# A minibinder against a bacterial helix-turn-helix regulator

A proline marks this site, standing at the head of a target helix just past a strand. Nonpolar side chains lie around it, and charged ones farther along the neighboring strands. The target is a bacterial helix-turn-helix transcriptional regulator, and the binder is a helical design of 81 residues.

Target sequence: MPATKSAYAQLEDVVGCKWSVSVLCAVAAGINRPGALERHIKGISTKVLSERLRKLTAFGLLAKHVFTELPPRTEYALTPNGLKLVSIIEQIKLLEGEIRSSETEMAALAARPQRQSTP

Starting binder: SSREEAERIKRFIEEISKAESDEEVRRLTRKFGMDKRLAAKAIYKLGLLMVKDEASYQRYLRIRRAANRIGEEIDRERAAQ

All structures and binding effects here are model predictions, and experiments might disagree. Each variant is compared with the baseline, the best design up to that point. Mutations are always in the binder.

## 1. Y57W, R64K, A66I

This variant shows much poorer predicted binding and cannot be placed reliably on the target. In the baseline, binder Tyr57 on helix 4 hydrogen-bonds to the backbone of target Leu78 and rests against Thr79 and Pro80. Tryptophan lacks tyrosine's hydroxyl, a plausible cause, since binder Arg64 only grazes the target and Ala66 makes no steady contact.

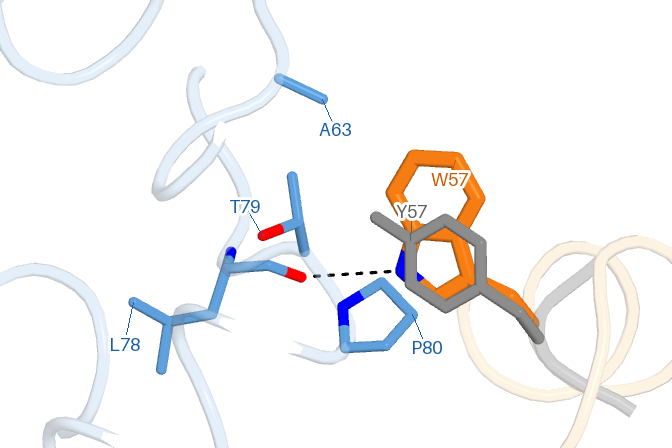
Y57W beside target Leu78, Thr79 and Pro80, with the old side chain gray, the new one orange and target residues blue. Here and below, any dashes link polar atoms that lie close in one sampled model; some don't hold up in repeat predictions, and the text doesn't count them.

## 2. Y44F, Y60I, R65E

With these mutations, predicted binding drops sharply and the docking becomes uncertain. Binder Tyr44, on helix 3, lies against target Leu78, Leu83 and Val86 and hydrogen-bonds to the Ser87 backbone; phenylalanine keeps the ring but not the hydroxyl. Y60I removes an aromatic neighbor of target Leu83, and R65E turns a salt bridge partner of target Glu75 into a like charge. Any of these could contribute.

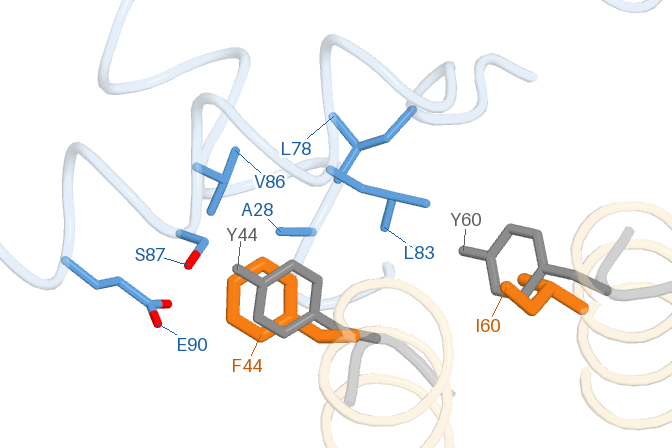
Y44F and Y60I, overlaid on the baseline pose, near target Leu78, Leu83, Val86 and Ser87.

## 3. V51N, Y57F, R65H

By the model's reckoning, this variant is a far weaker binder, with no settled position. Binder Val51, in a loop, offers target Pro80 a nonpolar surface that asparagine would make polar. Phe57 lacks the hydroxyl, and His65 is shorter than arginine and mostly neutral, so probably a poor partner for target Glu75.

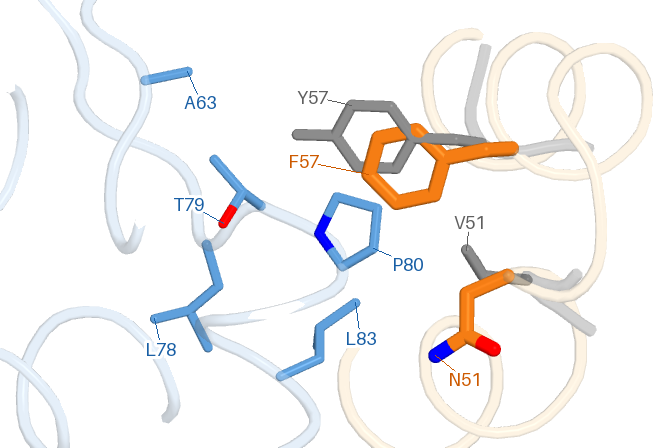
Y57F and V51N near target Leu78, Thr79, Pro80 and Leu83.

## 4. L48V, Y57L, L61Y

Against the target, this variant is predicted to perform far worse than the baseline, and its placement is unresolved. Binder Leu48 reaches target Leu83 and Ser87, where valine may fall short. Position 57 loses both ring and hydroxyl, while L61Y adds bulk where the binder only brushes target His65 and Ala77.

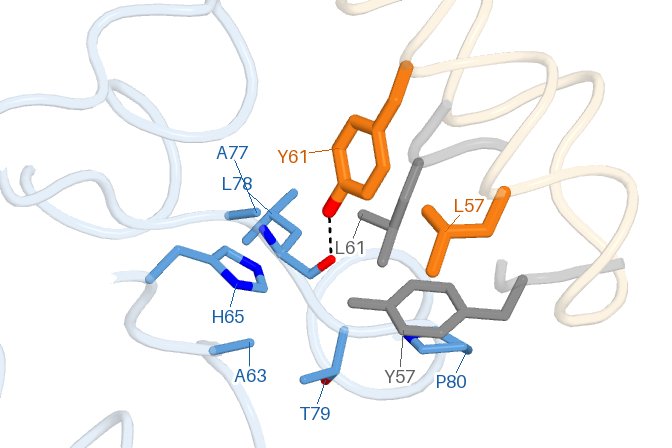
Y57L and L61Y near target His65, Ala77, Leu78 and Pro80.

## 5. L48S, R65F, E72Y

Should these mutations be adopted, the target is expected to be held much more weakly. No dependable complex emerges. Serine is small and polar for a spot facing target Leu83. Phenylalanine might preserve binder Arg65's contact with target Phe67, but not its salt bridge. Binder Glu72 only skims target Arg73 at this stage.

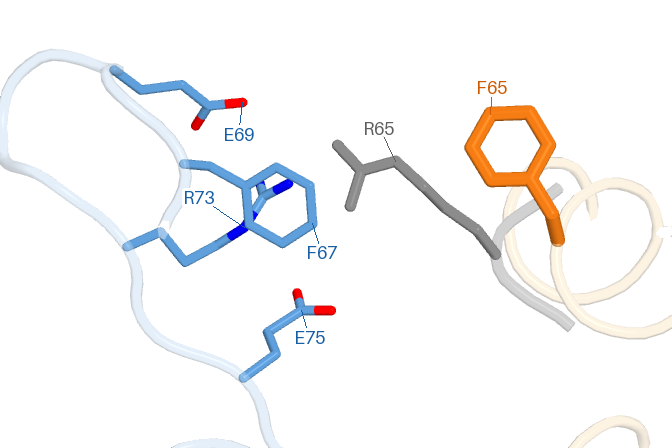
R65F near target Phe67, Glu69, Arg73 and Glu75.

## 6. Y44V, G47I, Y57V

Swapped into the baseline, these mutations severely impair modelled binding and leave the orientation in doubt. Both backbone-bonding tyrosines become valines, which are short and have no polar side-chain group. G47I may also crowd target Leu83, which the glycine just touches.

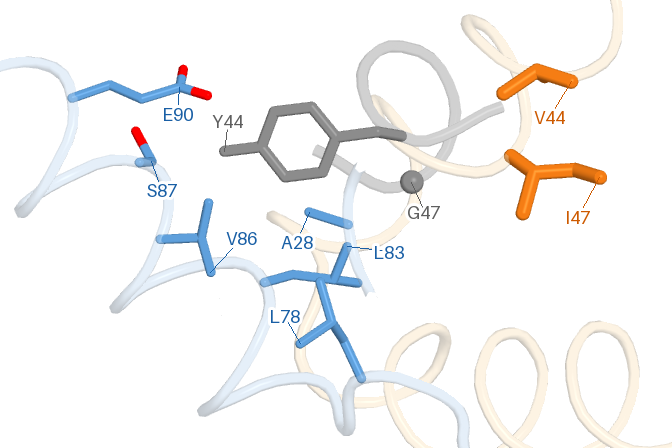
Y44V and G47I, overlaid on the baseline pose, near target Leu78, Leu83 and Val86.

## 7. Y44L, Y57F, N68D

This variant shows far poorer computed binding, without a trustworthy docking. Leucine and phenylalanine retain more nonpolar bulk than valine, yet both hydroxyls are again missing, which suggests that bulk is not enough. N68D adds a charge at the fringe, beside target Asn32.

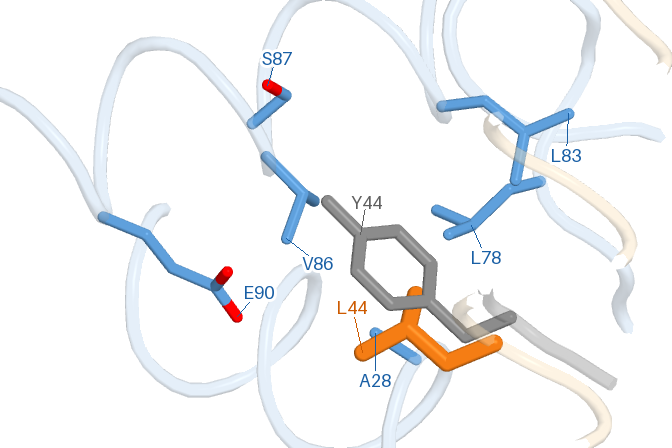
Y44L, overlaid on the baseline pose, near target Leu78, Leu83, Val86 and Ser87.

## 8. M34I, Y44L, L48A

Predicted binding falls steeply with this set, and the binder finds no definite seat. Positions 44 and 48 lie one helical turn apart and both meet target Leu83, so shrinking them together probably leaves it poorly covered. Binder Met34 has no regular target partner.

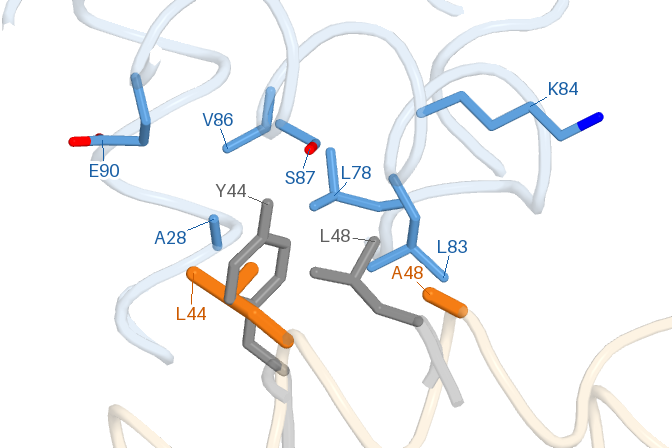
Y44L and L48A near target Leu78, Leu83, Val86 and Ser87.

## 9. Y44V, L48M, Y60K

The model rates this variant a much weaker binder and cannot position it with assurance. All three original residues contact target Leu83. Methionine is a fairly mild substitute, but valine gives up the tyrosine ring and lysine brings charge to a nonpolar patch.

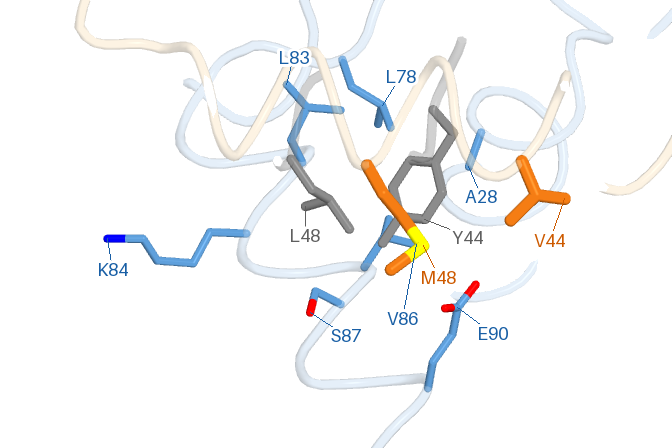
Y44V and L48M, overlaid on the baseline pose, near target Leu83, Val86 and Ser87.

## 10. K36H, V51P, E72G

This variant performs far worse than the baseline in prediction, with no clear binding mode. Binder Lys36 and Glu72 make only glancing contact, with target Gly30 and Arg73 respectively. Proline may reshape the loop that meets target Pro80, and glycine may loosen helix 4.

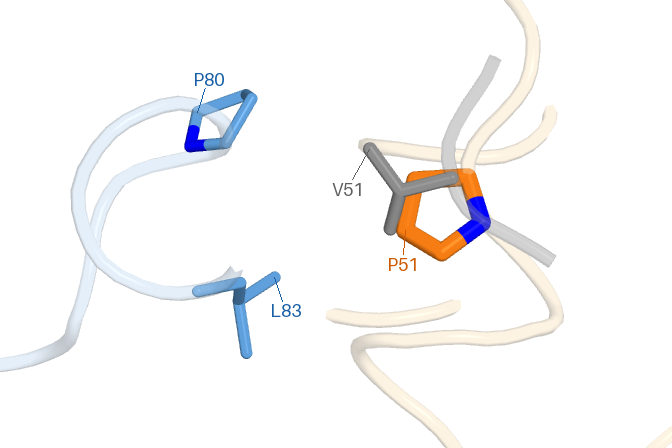
V51P, overlaid on the baseline pose, near target Pro80 and Leu83.

## 11. I43L, R64N, I70T

With these mutations adopted, the target is predicted to be held more tightly. None of the new side chains contacts it steadily, and position 64 gives up its faint touch on target Asn32 and the Glu75 to Ala77 stretch. The gains lie elsewhere: binder Tyr57 now leans on target Leu78, binder Leu61 settles against target His65, and binder Arg69 forms a salt bridge with target Glu69. Helix 4 may sit better, though no single mutation can be credited. This variant becomes the baseline.

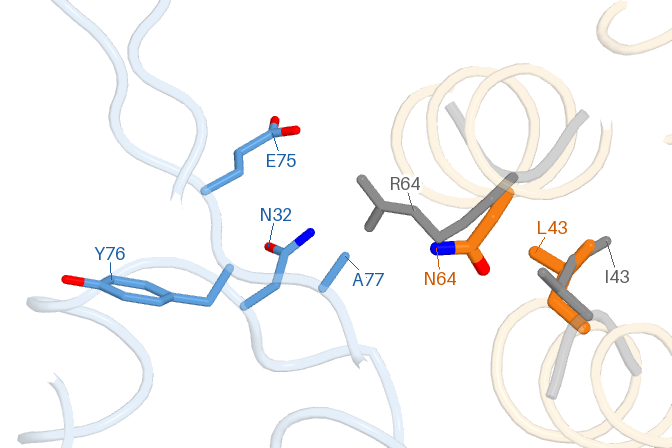
R64N and I43L, with target Asn32, Glu75, Tyr76 and Ala77.

## 12. A39V, L49E, D53N

Introduced into the new baseline, these mutations greatly impair predicted binding, and the complex is left undefined. None of the original residues has a steady target partner, so the contacts do not explain the loss.

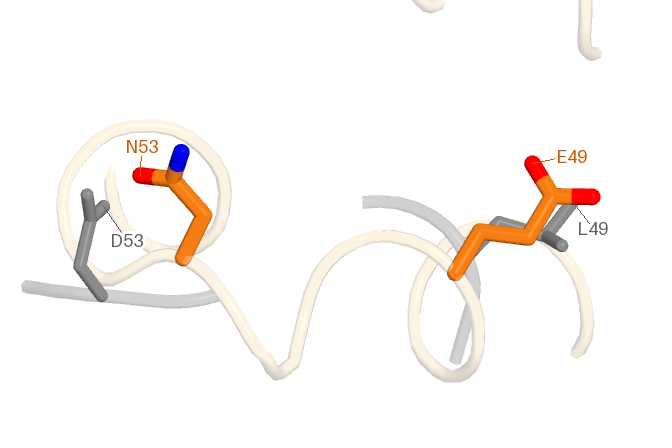
D53N and L49E, overlaid on the baseline pose, with no target residue near enough to draw.

## 13. A40S, M50F, G71A

This variant shows much poorer modelled binding. Binder Ser40 keeps alanine's contact with target Ala29 and even adds a hydrogen bond to its backbone. Phe50 and Ala71 make no steady contact, but binder Leu61 parts from target His65. Added bulk may shift the binder's helices; an extra hydrogen bond evidently guarantees nothing.

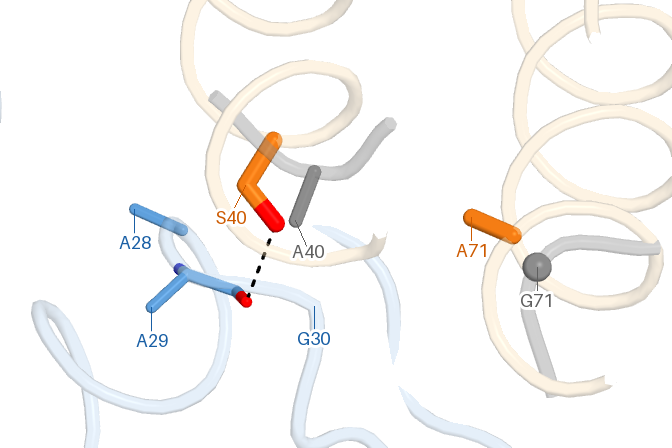
A40S and G71A, with target Ala28, Ala29 and Gly30.

## 14. A40N, Y44W, R69Q

Here computed binding goes down heavily, and no convincing arrangement appears. Asparagine may be too large against target Ala29, and tryptophan changes the shape facing target Leu83. Glutamine cannot keep binder Arg69's salt bridges with target Glu69 and Glu75, though it removes a like charge beside target Arg73.

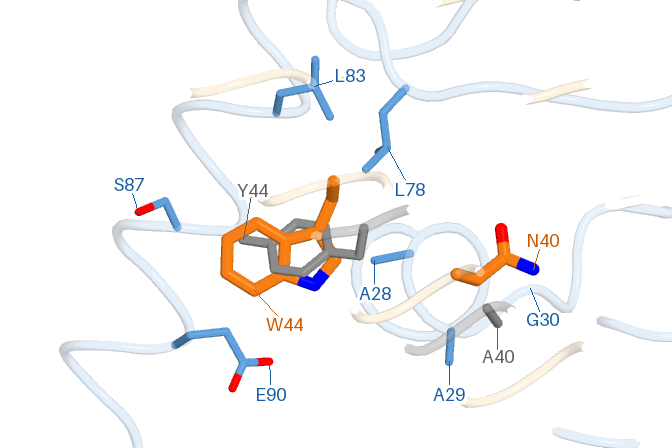
Y44W and A40N near target Ala29, Leu78, Leu83 and Ser87.

## 15. L49E, Y60W, N68L

By the model's estimate, this variant is a stronger binder than the baseline. Binder Tyr60 had been left with only a light touch on target Leu83, whereas the broader Trp60 lies firmly against it. Leu68 likewise makes fuller contact with target Gly30 than asparagine did. Better nonpolar packing is the likely benefit, despite binder Lys36 now approaching the like charge of target Arg33. Glu49 stays clear of the target, and its tolerance here suggests it was not solely responsible for the loss in variant 12. All three mutations carry forward.

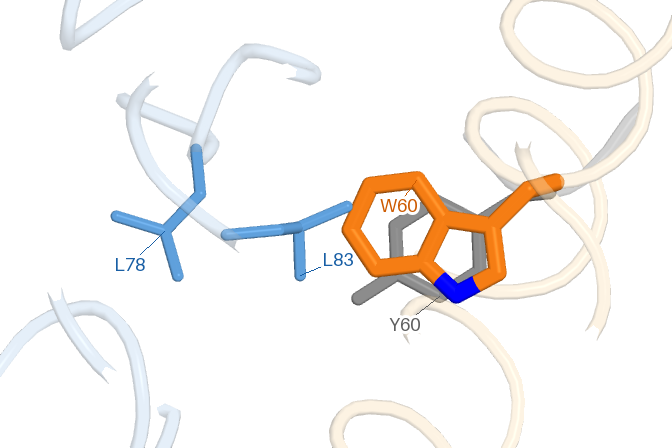
Y60W near target Leu78 and Leu83.

## 16. Y44W, R69K, E72D

Against the target, this variant is computed to fare far worse than the baseline. Binder Trp44 contacts target Val86, Ser87 and Glu90, but loses Leu78, Leu83 and the backbone hydrogen bond. Binder Arg69's salt bridge with target Glu75 disappears, as do binder Glu72's with target Arg33 and Arg73. Lysine and aspartate keep the charges, so reach and geometry probably matter. Binder Val51 and Leu61 also lose target Leu83 and His65, respectively.

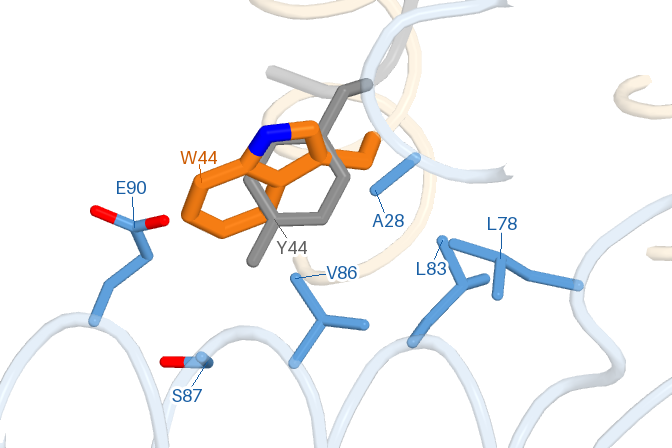
Y44W near target Leu78, Leu83, Val86, Ser87 and Glu90.

## 17. A40L, Y44R, L48F

Were these mutations adopted, the predicted hold on the target would be much weaker, with no credible docking. All three lie along the contact face of helix 3. Leucine and phenylalanine may crowd target Ala29 and Leu83, while arginine puts a charge among the target's leucines.

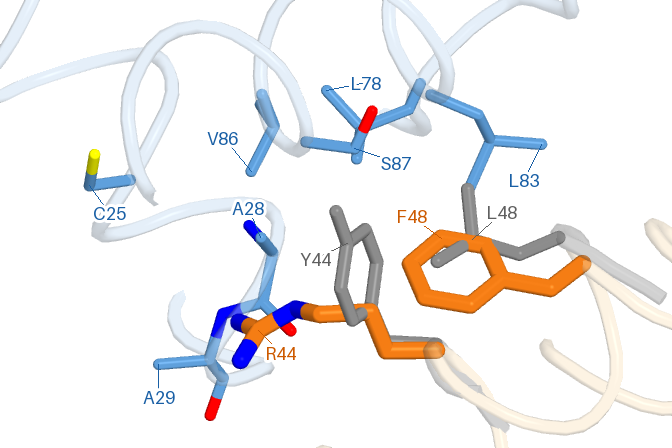
Y44R and L48F, overlaid on the baseline pose, near target Leu78, Leu83, Val86 and Ser87.

## What this target wants

The best design is variant 15, carrying I43L, L49E, Y60W, R64N, N68L and I70T. It is predicted to bind far better than the start, with a confidently modelled interface.

Final binder: SSREEAERIKRFIEEISKAESDEEVRRLTRKFGMDKRLAAKALYKLGLEMVKDEASYQRWLRINRAALRTGEEIDRERAAQ

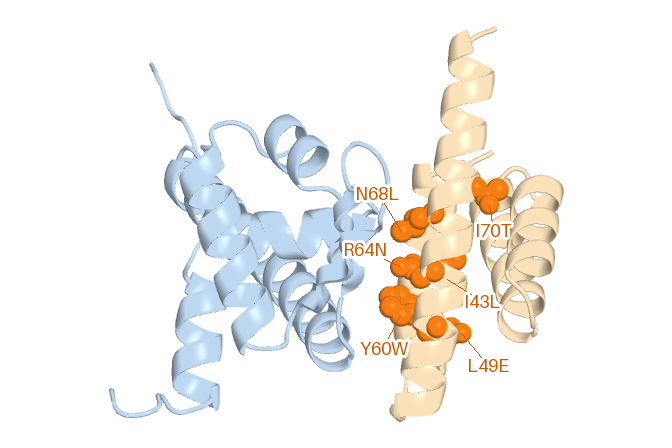
The final complex, with the target pale blue, the binder pale orange and side chains that differ from the start as orange spheres.

Because mutations always came in groups, preferences at single positions remain inferences. The predictions favor tyrosines at binder positions 44 and 57, pairing nonpolar contact with hydrogen bonds to the target backbone at Ser87 and Leu78. Every variant replacing either did much worse, even with another aromatic.

Around target Pro80 and Leu83, they favor a nonpolar cover of binder Leu48, Val51 and a large ring at 60, with tryptophan in the best design. At the margins, a small binder Ala40 suits target Ala29, while binder Leu61 and Leu68 meet target His65 and Gly30. Long side chains suit the charged end: binder Arg65 against target Phe67, binder Arg69 with target Glu75, and binder Glu72 with target Arg33 and Arg73.

The predictions argue against shrinking or charging the residues around target Leu83, enlarging position 40, shortening the salt bridge partners, or assuming that positions away from the interface are free to change.